The target is a cobalamin-binding protein from Rhodobacterales, shown here in a form that may be only one domain of it: MAPPHPEVGDSSGDEAAADITCLPFAQVTAEALDRIRPDVVVSSLVGPGFDCLDLSERLAAAGFRGKYRAIAPTVPDPDLVRREITDRFPALDFDLVVLADRS
The starting binder is a nanobody, with residues numbered straight along the chain: DVQLVESGGGLVQPGGSLRLSCAASGDTSSIHRMGWYRQAPGKQRELVATINSGGNTHYADSVKGRFTISRDNAKNTVYLQMNSLRPEDTAVYYCNAHARTYYGSVDYYWGQGTLVTVSS

This is the structural model for those sequences.
Amino acid sequence: MAPPHPEVGDSSGDEAAADITCLPFAQVTAEALDRIRPDVVVSSLVGPGFDCLDLSERLAAAGFRGKYRAIAPTVPDPDLVRREITDRFPALDFDLVVLADRS
Amino acid sequence: DVQLVESGGGLVQPGGSLRLSCAASGDTSSIHRMGWYRQAPGKQRELVATINSGGNTHYADSVKGRFTISRDNAKNTVYLQMNSLRPEDTAVYYCNAHARTYYGSVDYYWGQGTLVTVSS
């Protein structure tokens, strides 16, 4: 299930759920990222007042060097989304996770 | 369903200007971003300009300062003002809308494409 707000946390690959912080998009600021120091940011592809392009811009502007993963159940052209973000923000470790695309 | 109707393509000389229009109809309340993409022969479709529902814009580096995207929310229409056109801008231009679905997925809708040719 894609989160309705960006989530930030530790990407250690185990059950680090205690290290997850959920922030409204408006509160994803350079100050908040410096305080939380997340390894991974996760969001829905589109959410309240933002989409992945908006969040990518903010993360890049804040100097975020971790992973950003946007999640969607379906996307007609996932490579188009990936190219839009990676071309614009080449230093951002972005990927799109399409839940229905398990074929 | 969202339908997109494009207009404004044509032949123009280098240095000239052209204005593309894209009117959206149908379930337009689900649209959170509209934009323009282009595809030249033998190349992948690439983003030209996009605008979200709050008015924030993004441009490909190759068009910054020359192209301007704008929207008229009352008409559900986006425009691409293309100035200082170059032969390299020759492509089929596609209007695109990103619409959120009930479960947080995104559907993409595309116009039919309009050809822009920049040549003397």
Every structure and every effect on binding described here was computed by a prediction model, not measured, and may not reflect how the real proteins behave.

The first step joined two replacements, R33E in CDR1 and G104P in CDR3. The pair was inferior to the starting design by the score, so the start remained the current lead. In that design, the binder's R33 formed salt bridges with the target's D51 and D54 and lay against L53, while G104 only grazed P73. The model could not place the altered binder reliably, so its new contacts cannot be read. A likely reason for the drop is charge: glutamate would face two target acids with the same negative sign. G104P may also have contributed.

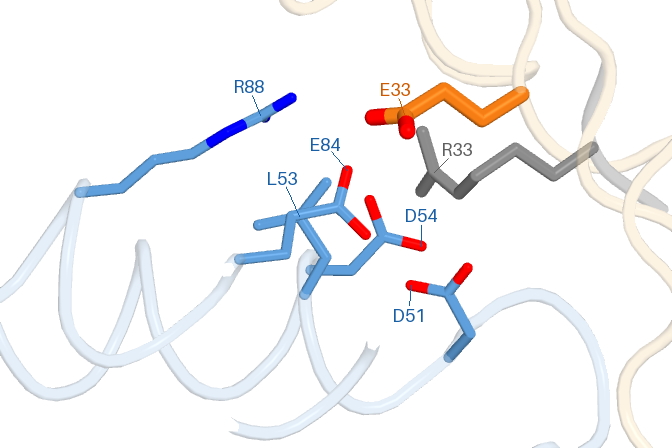
R33E in close-up, with the old side chain in gray, the new one in orange and the target's residues, including D51, L53 and D54, in blue. The close-ups each come from a single predicted structure, whose polar contacts are dashed; only those that persist from model to model count as bonds in the text.

H98R, in CDR3, was tried next on the starting design. This replacement was predicted to strengthen binding, and it became the current lead. The original H98 had no lasting contact with the target. R98 formed a salt bridge with the target's E84. The gain probably came from placing a firmly positive side chain opposite an acid, where histidine is often uncharged.

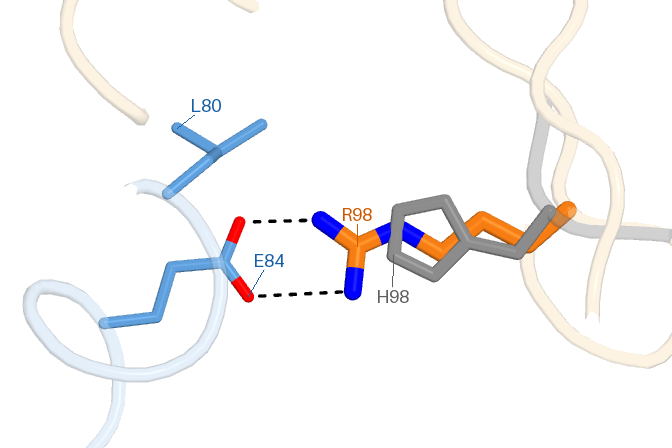
H98R in close-up, with the target's L80 and E84.

The next step paired T50W in CDR2 with V106Y in CDR3. Together they were predicted to weaken binding, and the current lead was kept. T50 had scarcely met the target's L53, and V106 had rested on L45. Afterwards W50 covered L53, while Y106 reached L45, V46 and D51 and hydrogen-bonded to D51. H32 also gained contact with F50, and the backbones of G104 and the target's V46 became hydrogen-bonded. On the other side of the ledger, N56 lost its hydrogen bond to E57 and H58 lost its contact with L53. Two much larger side chains may have disturbed their neighbors, but the contacts alone do not settle why the score fell.

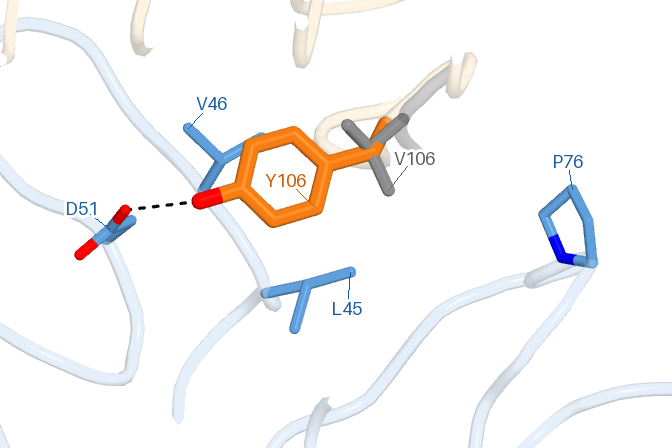
V106Y in close-up, with the target's L45, V46, D51 and P76.

H32S, in CDR1, was a single replacement. It was predicted to diminish binding, and the current lead did not change. H32 had lain against the target's V46 and D51 and hydrogen-bonded to D51. S32 kept only a slight touch on V46. Serine is probably too small to replace the contact surface that histidine's ring supplied here.

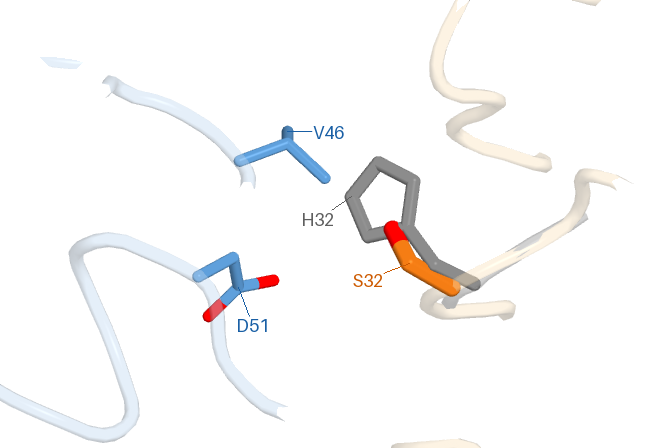
H32S in close-up, with the target's V46 and D51.

Another step returned to position 33, joining R33Y with G104I. The result was far inferior by the score, and the current lead stood. Before the change, R33 held D51 and D54 through salt bridges and rested on L53; G104 had only light contact with S44, L45, V46, A72 and P73. The variant's pose was too uncertain to show what replaced those contacts. Tyrosine is aromatic but carries no positive charge, so it could not restore the salt bridges, which may explain part of the large loss. The share due to G104I is unknown.

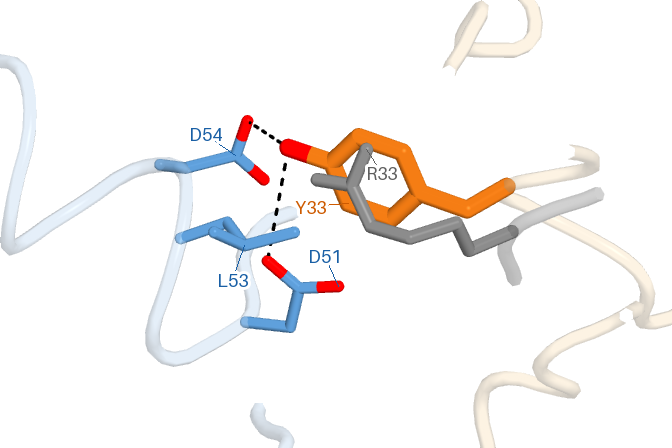
R33Y in close-up, with the target's D51, L53 and D54.

R33K tested the same CDR1 position alone. It, too, was predicted to weaken binding, and R33 stayed in the current lead. K33 kept a salt bridge and close contact with the target's D51, but the salt bridge to D54 and the contact with L53 disappeared. Elsewhere, N56 lost its hydrogen bond to E57. Lysine has arginine's positive charge but a smaller charged group, which may be why it served only one of the two acids. Charge alone, then, did not appear to be enough.

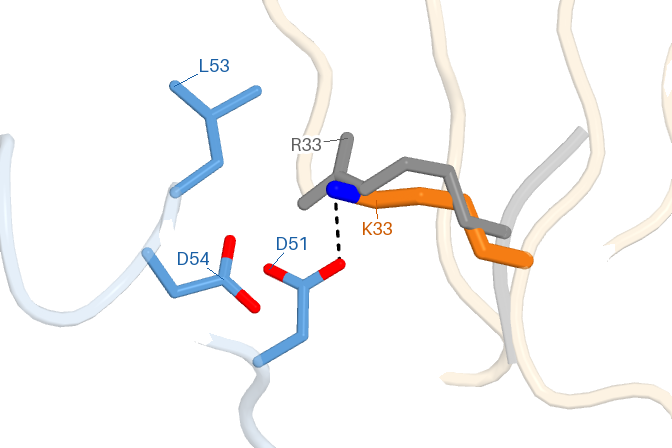
R33K in close-up, with the target's D51, L53 and D54.

R33Y was then combined with Y102P in CDR3. This pair was predicted to weaken binding greatly, leaving the current lead in place. R33 had the same contacts with D51, D54 and L53 as before, whereas Y102 had no steady contact with the target to lose. No dependable pose emerged for the variant. The missing positive charge at position 33 is again a plausible cause, although a proline in CDR3 could have done harm by restricting the loop.

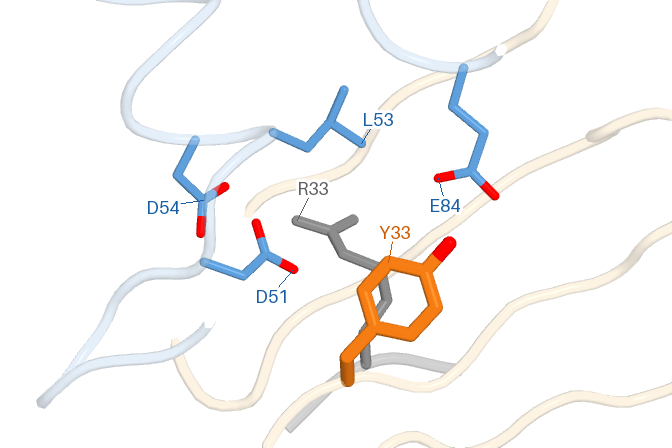
R33Y in close-up, with the target's D51, L53, D54 and E84.

The following step changed two neighbors in CDR3, Y103L and G104E. By the score the pair was about level with the current lead, which was therefore retained. Y103 had rested on the target's M1; L103 merely brushed P73. E104 made only light contact with A2, S44, V46 and P73, much as G104 had made with its own surroundings. Glutamate's added size and charge found no firm partner, which may be why the pair brought no advantage.

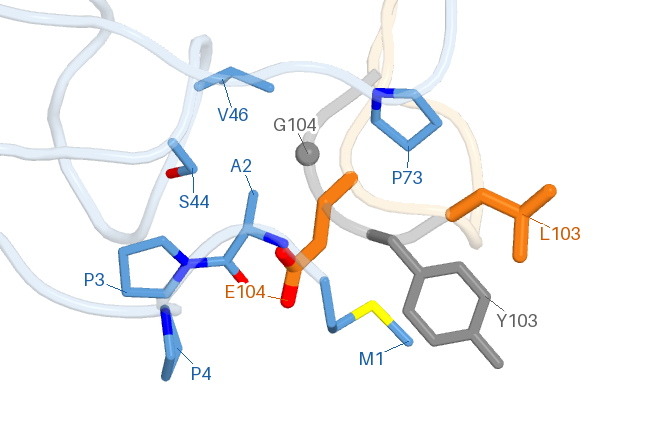
Y103L and G104E in close-up, with target residues including M1, S44, V46 and P73.

R33Y came up once more, this time with R100F in CDR3. The combination was far inferior by the score, and the current lead was unchanged. R33 had been bound to D51 and D54 and in contact with L53, while R100 had lain against the target's V46 and G47. The new arrangement could not be modelled with confidence. Both replacements removed a positive charge, and the loss at position 33 fits the other results there. This pair cannot show what R100F would do alone.

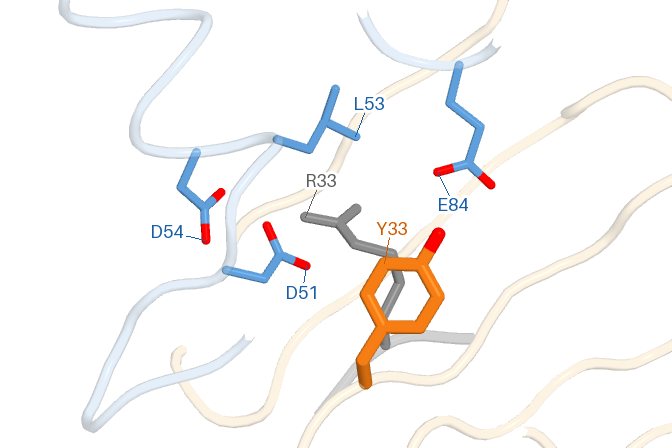
R33Y in close-up, with the target's D51, L53, D54 and E84.

Y59W, at the end of CDR2, exchanged one aromatic side chain for a larger one. Predicted binding was essentially unchanged, so the current lead kept Y59. The backbone of Y59 had hydrogen-bonded to the target's R88; W59 had only a faint contact with R88. Since losing that bond cost almost nothing, it probably contributed little to the score.

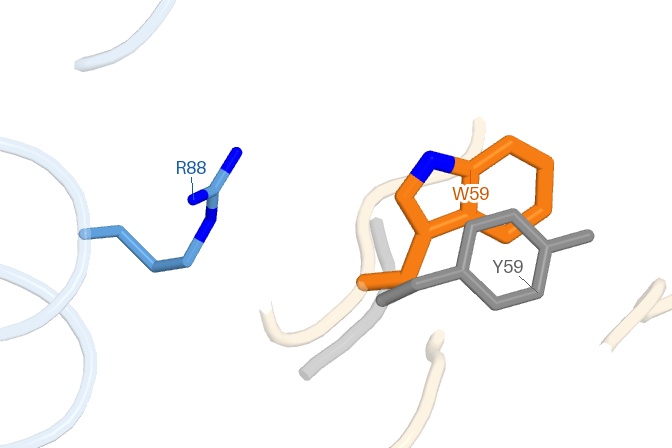
Y59W in close-up, with the target's R88.

Two CDR3 replacements, R98Y and Y103W, made up the next step. They were predicted to diminish binding, and the current lead held. R98 had a salt bridge with the target's E84, which Y98 replaced with a hydrogen bond. W103 grazed P73, whereas Y103 had rested on M1. Other residues shifted as well: R33 gained a salt bridge with E84 but lost its salt bridge with D54 and its contact with L53, and N56 lost its bond to E57. H32 reached F50, and H58 hydrogen-bonded to D54. An uncharged tyrosine is probably a weaker match for E84 than arginine, though Y103W may share the blame.

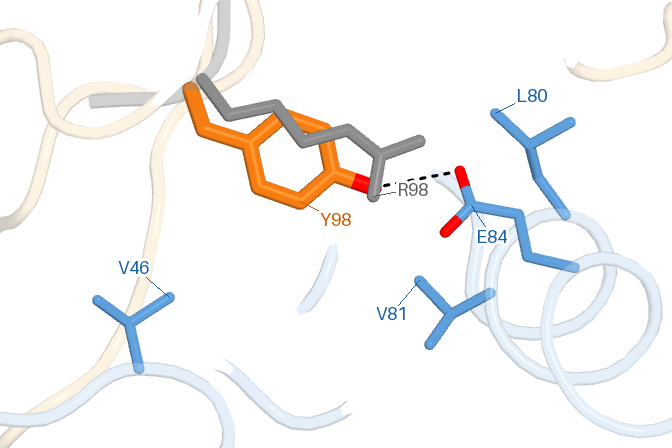
R98Y in close-up, with the target's V46, L80, V81 and E84.

H58N in CDR2 and G104Y in CDR3 were introduced together. The pair was superior by the score and became the current lead. H58 had lain against the target's L53 and E57; N58 kept L53 and gained a hydrogen bond to R88. At position 104, where glycine had offered only passing contact, Y104 rested on P4. One reasonable inference is that a polar group suited R88 and an aromatic ring suited the proline, but the step does not show how much each replacement contributed.

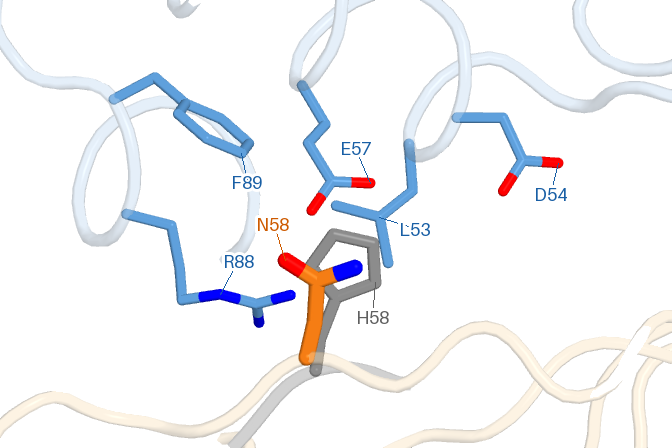
H58N in close-up, with the target's L53, D54, E57, R88 and F89.

The next pair, Y102S and Y103I, sat side by side in CDR3. It was predicted to boost binding, and both replacements were carried into the current lead. The contacts do not explain why. Neither Y102 nor S102 had a steady partner on the target, and position 103 went from a light touch on P73 to a light touch on V46. Meanwhile, S105 lost its hydrogen bonds to T74, and V106 lost its contact with L45.

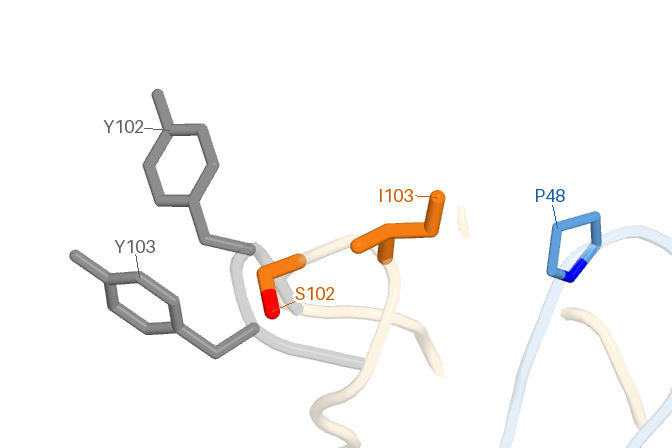
Y102S and Y103I in close-up, with the old binder laid onto the new pose and the target's P48 drawn.

T50H in CDR2 was combined with R98H in CDR3, the latter restoring the starting residue at position 98. The pair was far inferior by the score, and the current lead remained. T50 had barely met the target's L53, while R98 held E84 through a salt bridge. The variant had no trustworthy pose. Losing a dependable positive charge opposite E84 probably hurt, but T50H may have added to the large drop.

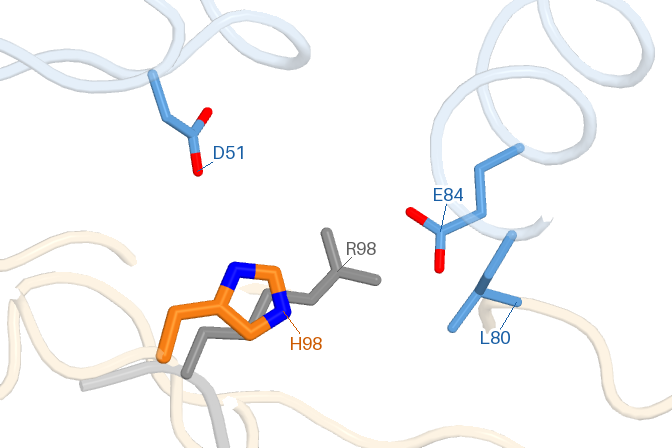
R98H in close-up, with the target's D51, L80 and E84.

N52H in CDR2 and Y108V in CDR3 were tried together. They were predicted to weaken binding severely, so the current lead did not move. N52 had hydrogen-bonded to the target's D54, and Y108 had lain against P76 and V81. The model left the new contacts unresolved. Valine is smaller than tyrosine and has no aromatic ring, so it probably covered less of that greasy surface; the effect of N52H cannot be separated from it.

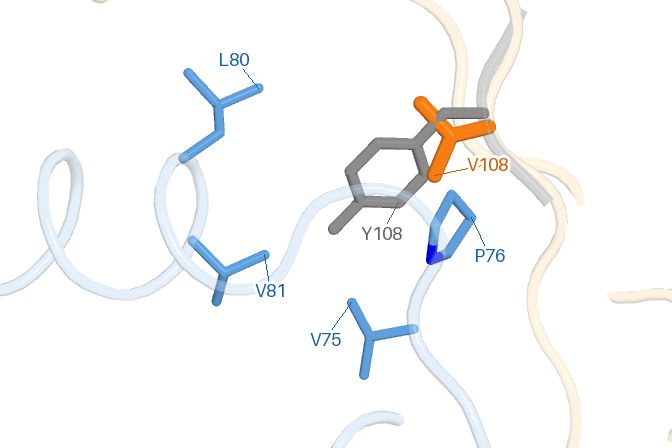
Y108V in close-up, with the variant laid onto the earlier design's pose and the target's V75, P76, L80 and V81 drawn.

V106T, in CDR3, was tested alone. It was inferior by the score, and V106 was kept. V106 had touched the target's L45 and P76 only lightly, and T106 touched L45, V46 and P76 just as lightly. The contacts therefore say little, though threonine's added polarity may suit this mostly nonpolar neighborhood less well.

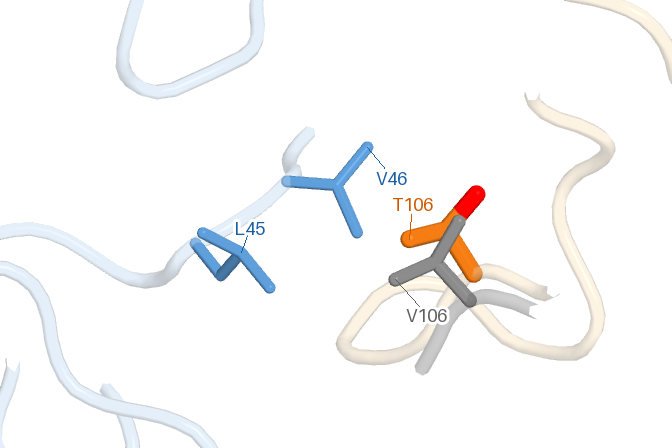
V106T in close-up, with the target's L45 and V46.

The overall best was the lead that carried H98R, H58N, G104Y, Y102S and Y103I, and it was far superior to the starting design by the score: DVQLVESGGGLVQPGGSLRLSCAASGDTSSIHRMGWYRQAPGKQRELVATINSGGNTNYADSVKGRFTISRDNAKNTVYLQMNSLRPEDTAVYYCNARARTSIYSVDYYWGQGTLVTVSS

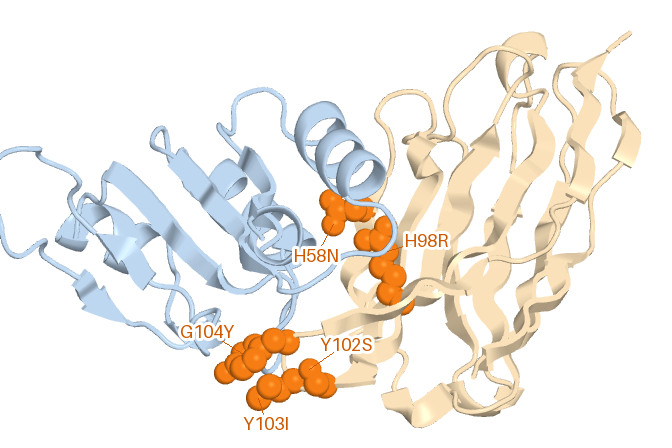
The whole final complex, with the target in pale blue, the binder in pale orange and the side chains that differ from the start as orange spheres.

Taken together, the predictions favor a binder that answers this target's acids with well-placed positive charge. Position 33 is the clearest case: arginine served D51, D54 and L53 together. Lysine alone was weaker, and every pairing that put glutamate or tyrosine there also lost ground. Position 98 favored arginine opposite E84; histidine was weaker in the direct comparison, while tyrosine lost only in company with another change.

Around these charges, the predictions favor side chains that combine contact with polarity. H32 was better than serine beside V46 and D51. N58 met L53 and R88, and Y104 rested on M1, P4 and S44 in the final model, but these two arrived together, so their separate worth is unknown. N52, bonded to D54, and Y108, against P76 and V81, look worth keeping, with the caution that they were only changed as a pair.

Some positions asked for less. Tryptophan did as well as tyrosine at 59. S102 and I103 were favored together without a clear contact to explain it. At 106, valine was better than threonine, and tyrosine brought no gain when paired with T50W, even with more contacts.

What the predictions advise against is an acid facing D51 and D54, the loss of positive charge at 33 or 98, and extra bulk at 50 or 106 chosen only to add contacts. More contacts did not reliably mean stronger predicted binding.